User: What surface of the target does this nanobody cover? The target is Cmr5, a CRISPR type III-B protein from Desulfitobacterium dehalogenans.

Target: MSVKSFYLERAKYAYDEIVEFKKKHSNNQSKSQSKLKSYSKSIPSYIKMNGLLATVAFLNNKRNGNDSVDKEAYKGLYDITVKWLKQAGFLKIENNDLLDSLVKSSPSKYKNVEREVLSLFTWIRRFAEGELEGED

Starting binder: QVQLVESGGGLVQAGGSLRLSCAASGFTKRIYVEAWYRQAPGKEREWVAAIITGNGSTKYADSVKGRFTISRDNAKNTVYLQMNSLKPEDTAVYYCYVLSGGQYWGQGTQVTVSA

Modelled complex:
């Protein structure tokens, strides 16, 4: 049985989500676009240095923070990640609680999810750079 | 108006070679990915090869690594798929694909590899 490639499916998903974020935060809300662009570059390094679990805890905290511009950017990245992991069948996620799902995961599943999130962010960075407005 | 036109398909004996071309026109937005897919009778369309715009990185499905090469000619805005050491299993309709402000597909070109 040949293995279906997530490579271009991942790309299409990331592209559609970035374009949707751009539409939602256009005009006077474009500062969130610049922040998402900047943060999408940081996340792969954060995962490599601190692990996926610490990174998700960070995102979860920031998406609930007080700065509306930063909050929307972090929420965007968090939501894009959760939605992909659900629809691609990597994790069962209840109540939008990615942290709980990761804590309950077997080591091998955790590693697969970590690799998948890194792969997803390769496309997110590329499309954010190409489509989103603002200096990062 | 965006158009993708494939050419170069045909009948070839096993072990032979073909070069597919995909001429692109009408794109006004950034092109991110150029790729080839194929669909054999009774099977789902499957990815074959891709070029990532910018760094020129190429990726291949395991079933074609070492035999197929994807390339592009920037001056002609044309993507190629060089197919060597063809096998009957490579028989399919081959589709050009572009990701640029949306997904775009060509009409397909038939490749038939006889034993």
């Amino acid at each position: 049985m040949s293995v279906k490639s997530f490579y271009l499916e991942r790309a299409k998903y990331a592209y559609d989500e970035i374009v949707e974020f751009k539409k939602k935060h256009s005009n006077n809300q474009s500062k969130s676009q610049s922040k998402l662009k900047s943060y999408s570059k940081s996340i792969p390094s954060y995962i490599k240095m601190n692990g996926l679990l610490a990174t998700v805890a960070f995102l979860n905290n920031k998406r609930n923070g007080n700065d509306s511009v930063d909050k929307e950017a972090y929420k965007g990245l968090y939501d894009i990640t959760v939605k992909w992991l659900k629809q691609a069948g990597f994790l069962k996620i209840e109540n939008n609680d990615l942290l709980d799902s990761l804590v309950k995961s077997s080591p091998s599943k955790y590693k697969n999810v970590e690799r998948e999130v890194l792969s997803l962010f390769t496309w997110i960075r590329r499309f954010a750079e190409g489509e989103l407005e603002g200096e990062d | 108006q965006v158009q993708l036109v494939e050419s170069g398909g045909g009948l070839v004996q096993a072990g032979g070679s073909l070069r597919l071309s995909c001429a692109a026109s009408g794109f006004t937005k950034r092109i991110y990915v150029e790729a080839w897919y194929r669909q054999a009778p009774g099977k789902e369309r499957e990815w074959v090869a891709a070029i990532i715009t910018g760094n020129g990185s190429t990726k291949y499905a395991d079933s074609v690594k070492g035999r197929f090469t994807i390339s592009r000619d920037n001056a002609k805005n044309t993507v190629y798929l060089q197919m060597n050491s063809l096998k009957p299993e490579d028989t399919a309709v081959y589709y050009c694909y572009v990701l640029s402000g949306g997904q775009y597909w060509g009409q397909g070109t038939q490749v038939t590899v006889s034993a």

Advisor: It covers a mostly helical patch formed from both ends of the target chain, including Y7, L8, K12, Y15, W123, R126, F127 and E131. Binder residues are numbered sequentially along the chain. All structures and binding changes here are computed, and none is confirmed by measurement.

User: Would changing the binder's Y to A at position 32, L to F at 99 and G to T at 102 help or hurt?

Advisor: Hurt badly, by prediction. Y32 in CDR1 and L99 in CDR3 both rest against target Y15 and F127, and Y32 hydrogen-bonds to target E131; G102 only grazes Y15. The mutant has no reliable pose, but alanine cannot supply tyrosine's ring or hydroxyl.

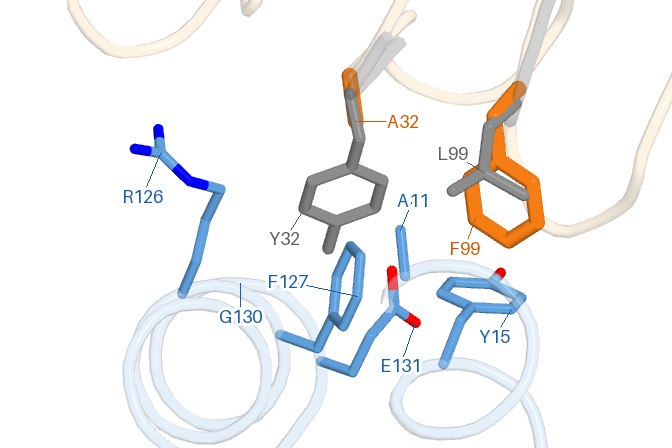
Y to A at 32 and L to F at 99 are overlaid on the earlier pose near target Y15, F127 and E131, with old side chains gray, new ones orange and target residues blue. These views use one predicted model apiece and draw its polar contacts as dashes; the text counts only contacts that most of the models share.

User: What's the verdict on R to K at position 30 with K to Y at 59?

Advisor: Unfavourable, with much weaker predicted binding. R30 only brushes target G130, while K59 in CDR2 lies against target Y7. The mutant's placement is uncertain, and these modest contacts don't explain the drop.

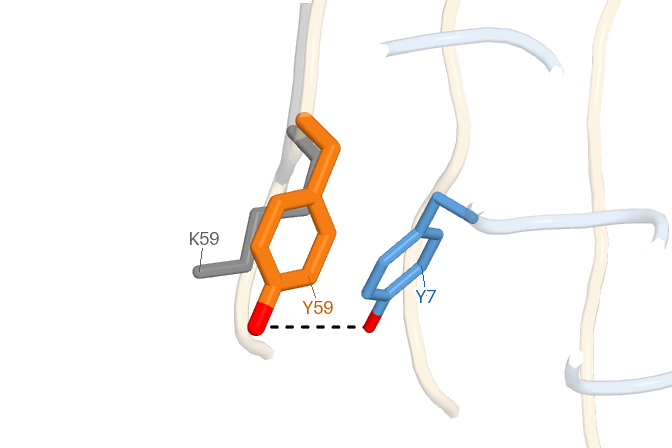
K to Y at 59 is shown beside target Y7.

User: Label Y to F at position 32 with L to A at 99 as gain, loss or neutral.

Advisor: A predicted loss, with no dependable pose. Phenylalanine lacks the hydroxyl for target E131, and alanine offers less surface to target Y15 and F127. Either could matter.

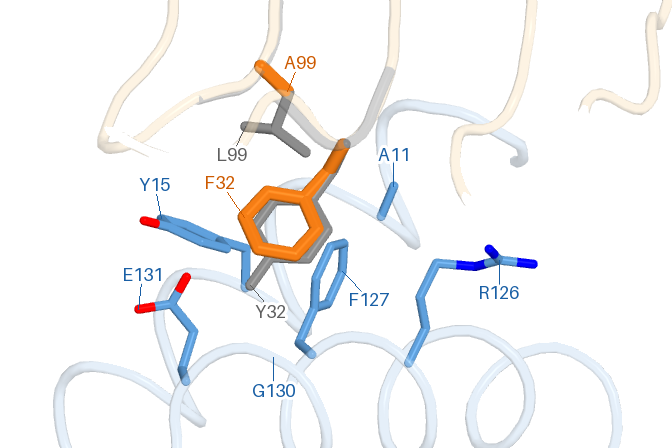
Y to F at 32 and L to A at 99 are overlaid on the earlier pose near target Y15, F127 and E131.

User: Tell me whether Y to F at position 32 with L to T at 99 binds better or worse than the running best.

Advisor: Far worse, as computed, and again without a settled pose. The tyrosine hydroxyl is gone, and threonine is shorter and more polar than leucine, probably a poor match for the target's aromatic rings.

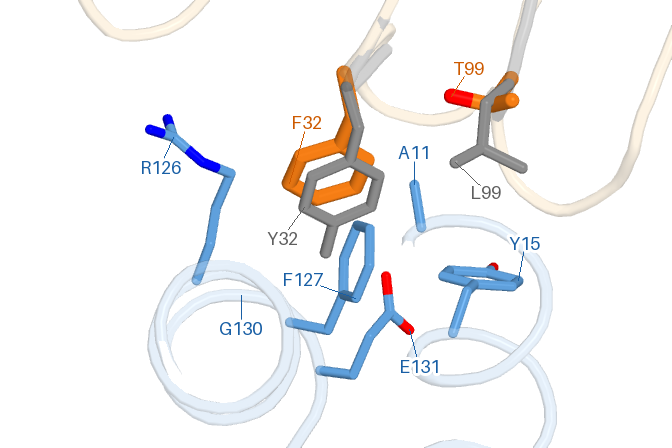
Y to F at 32 and L to T at 99 are overlaid on the earlier pose near target Y15, F127 and E131.

User: How would Y to A at positions 32 and 97, plus S to A at 100, change engagement?

Advisor: It is predicted to weaken greatly, with no clear docking arrangement. S100 has no steady contact, but Y97 leans on target L8, so removing both tyrosine rings plausibly strips packing from two places.

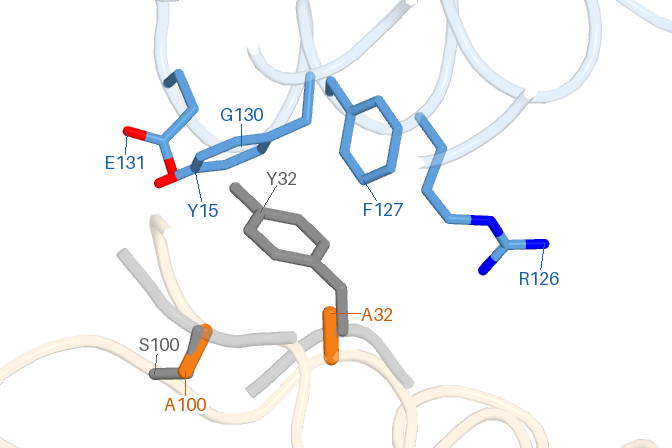
Y to A at 32 and S to A at 100 are overlaid on the earlier pose near target Y15 and F127.

User: Would R to S at position 30, Y to L at 97 and L to V at 99 be a gain or a loss?

Advisor: A large predicted loss, with the pose unresolved. Both CDR3 side chains stay hydrophobic but shrink, so they may no longer reach target L8, Y15 and F127.

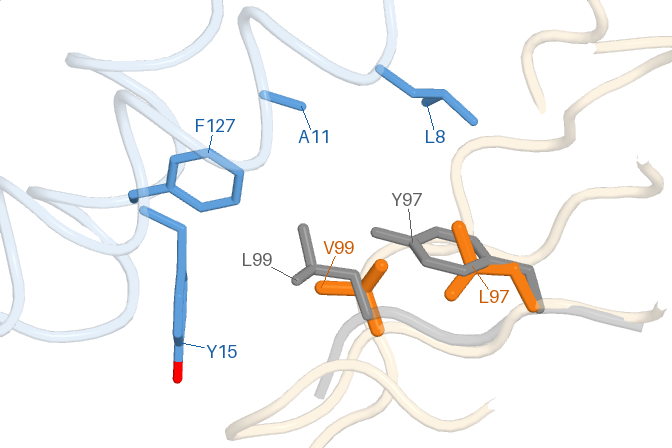
Y to L at 97 and L to V at 99 are overlaid on the earlier pose near target L8, Y15 and F127.

User: Would R to K at position 30 with Y to W at 32 help or hurt?

Advisor: Hurt considerably, the prediction says, and no trustworthy pose emerges. Lysine keeps the charge, whereas tryptophan is bulkier than tyrosine and may not reproduce its bond to target E131.

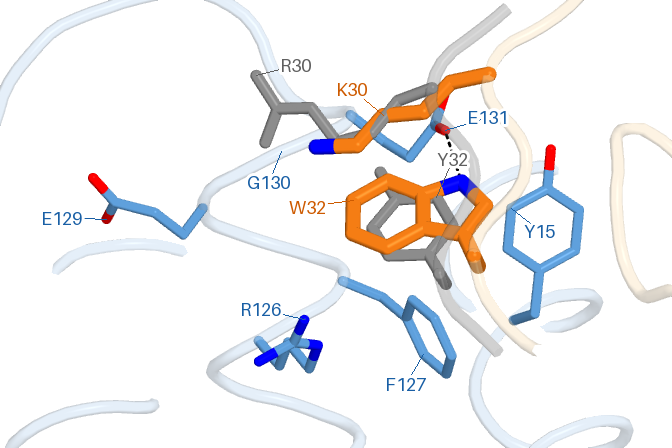
R to K at 30 and Y to W at 32 are shown near target Y15, F127 and E131.

User: What's the verdict on K to G at position 29, V to I at 33 and Q to H at 103?

Advisor: Favourable: predicted binding improves greatly, making this the running best. I33 keeps valine's contact with target W123 and also reaches L8. H103 stays against target K12 and adds a hydrogen bond to D16. Position 29 has no steady contact either way.

Elsewhere, binder Y97 shifts from target L8 to K12, G102's backbone bonds to target Y15, and I52 stops packing against target R126. The added contacts probably help, though no substitution is isolated.

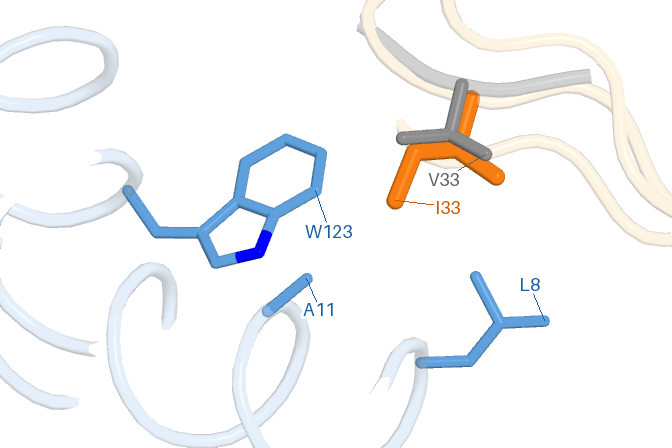
V to I at 33 is shown among target L8, A11 and W123.

User: Label L to F at position 99 with G to N at 101 as gain, loss or neutral.

Advisor: A large computed loss, without a credible pose. Phenylalanine may crowd target Y15 and F127 where leucine fits, and asparagine may constrain the loop where G101's backbone bonds to Y15.

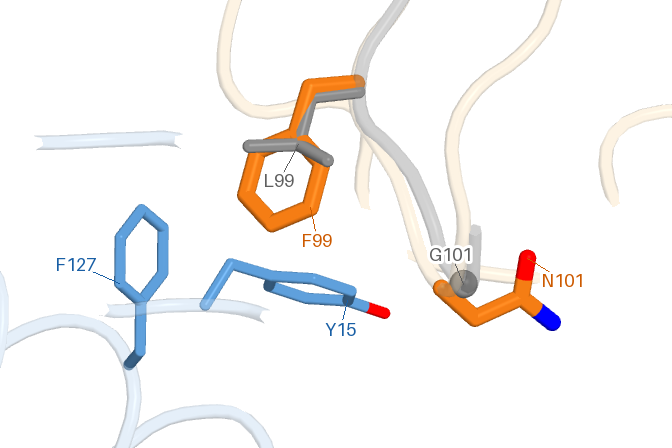
L to F at 99 and G to N at 101 are overlaid on the earlier pose near target Y15 and F127.

User: Does Y to N at position 32 with G to N at 101 bind better or worse than the running best?

Advisor: Much worse, by prediction. N101 keeps the backbone bond to target Y15. N32 touches target F127 and hydrogen-bonds to R126, but loses Y15 and E131. Binder L99 gains contacts with target A11 and K12, while A50 leaves target L8, I52 leaves W123, and R30 nears the like-charged R126. The lost tyrosine contacts are a likely contributor.

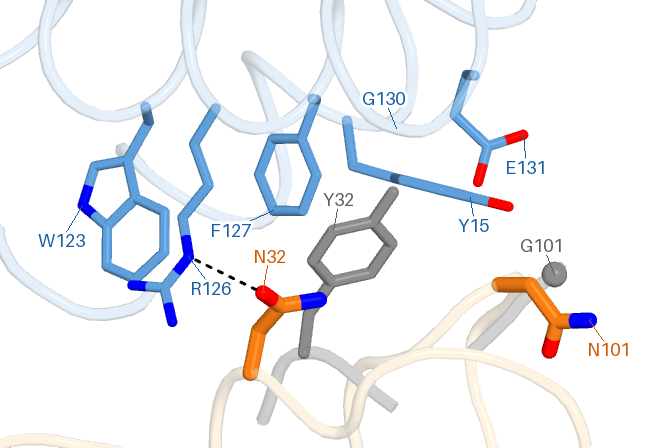
Y to N at 32 and G to N at 101 are shown near target Y15, R126, F127 and E131.

User: How would I to F at position 31, T to V at 53 and K to D at 59 change engagement?

Advisor: It is predicted to strengthen, and this mutant becomes the running best. The contacts don't explain why. Position 31 has no steady contact before or after, V53 only skims target R126 where threonine's backbone bonded to it, and D59 brushes target S5 instead of packing on Y7. G101's bond to target Y15 also disappears.

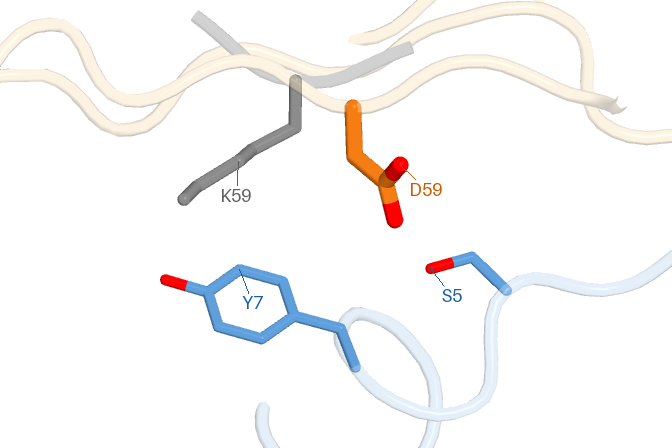
K to D at 59 is shown near target S5 and Y7.

User: Would R to P at position 30 with I to V at 52 be a gain or a loss?

Advisor: A predicted gain, and both are carried forward. V52 in CDR2 keeps isoleucine's contacts with target Y7 and W123. P30 grazes target G130 and E131, and F31 gains a backbone bond to target R126. Proline may steady CDR1, and removing a positive charge near R126 may also help.

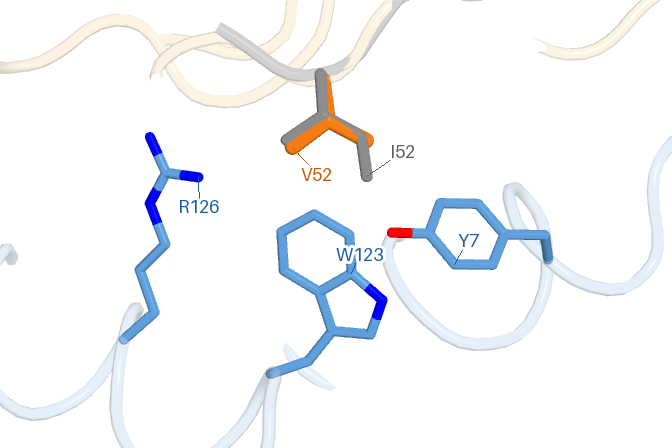
I to V at 52 is shown among target Y7, W123 and R126.

User: Would Y to I at position 32, G to N at 54 and Y to Q at 97 help or hurt?

Advisor: Hurt severely, as modelled, leaving the pose uncertain. G54 only skims target R126. Likelier causes are losing Y32's ring and bond to target E131, or Y97's ring against target K12.

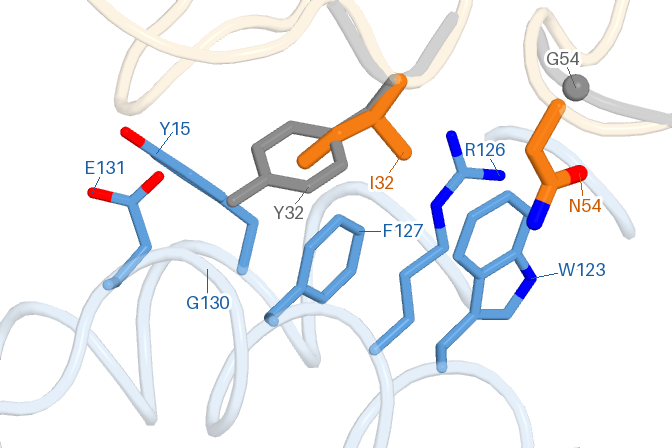
Y to I at 32 and G to N at 54 are overlaid on the earlier pose near target Y15, R126 and E131.

User: What's the verdict on P to G at position 30, V to I at 52 and L to A at 99?

Advisor: Unfavourable, with far weaker predicted binding and no firm pose. Earlier designs accommodate I52, so suspicion falls on lost packing against target Y15 and F127, or a floppier CDR1.

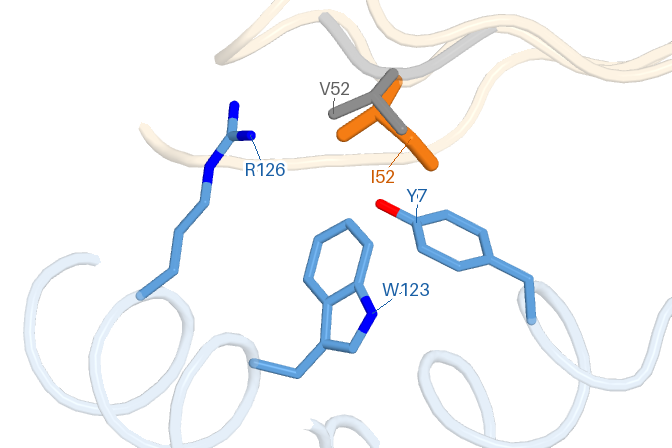
V to I at 52 is overlaid on the earlier pose near target Y7, W123 and R126.

User: Label Y to F at position 32 with L to F at 99 as gain, loss or neutral.

Advisor: A large predicted loss, with no assured placement. Aromatic character alone seems insufficient beside target Y15 and F127: position 32 loses its hydroxyl while 99 grows bulkier.

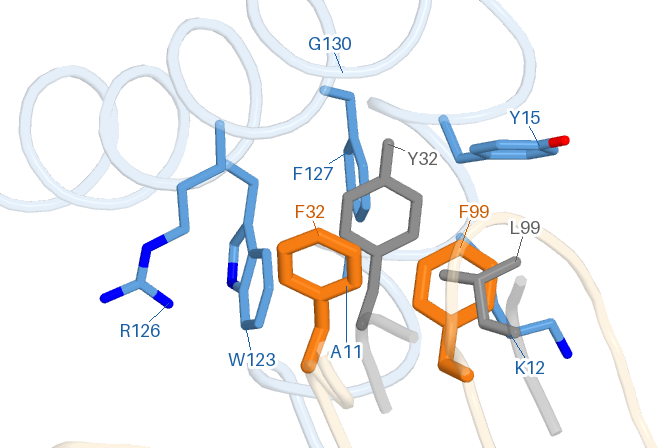
Y to F at 32 and L to F at 99 are shown near target Y15 and F127.

User: Tell me whether Y to F at position 32, D to S at 59 and H to F at 103 bind better or worse than the running best.

Advisor: Far worse, as computed, and the pose is unreliable. D59 only brushes target S5, but the two phenylalanines cannot make the side-chain hydrogen bonds to target E131 and D16.

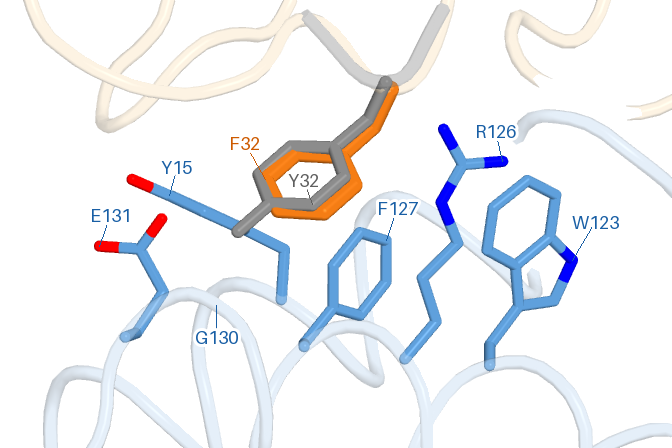
Y to F at 32 is overlaid on the earlier pose near target Y15, F127 and E131.

User: Which design is best overall, and what does this target want?

Advisor: The best carries G29, P30, F31, I33, V52, V53, D59 and H103. Its modelled interface is confident, and it is predicted to bind far better than the start.

Final binder: QVQLVESGGGLVQAGGSLRLSCAASGFTGPFYIEAWYRQAPGKEREWVAAIVVGNGSTDYADSVKGRFTISRDNAKNTVYLQMNSLKPEDTAVYYCYVLSGGHYWGQGTQVTVSA

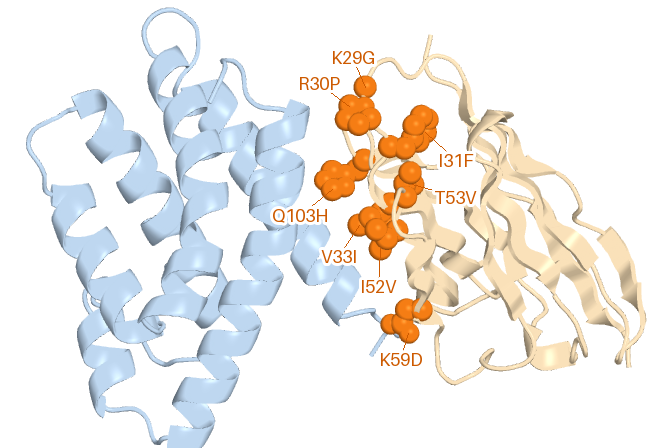
The whole final complex shows the target in pale blue, the binder in pale orange and the changed side chains as orange spheres.

The predictions favor tyrosine at binder position 32, bonding to target E131, and leucine at 99, both against target Y15 and F127. They favor aliphatic side chains at 33 and 52 around target W123, with Y97 against target K12 and a hydrogen-bonding histidine at 103 for D16.

In the final model, binder backbone at 31 and 53 bonds to target R126, and at 101 and 102 to Y15. Framework Y37 meets target L8 and K12, while E44, E46 and W47 cover the target's N-terminal loop.

The predictions argue against replacing Y32, resizing L99, removing Y97's ring or adding side chains at 101 and 102. Every such mutant fares worse, though always with other substitutions present, so each position's role remains an inference.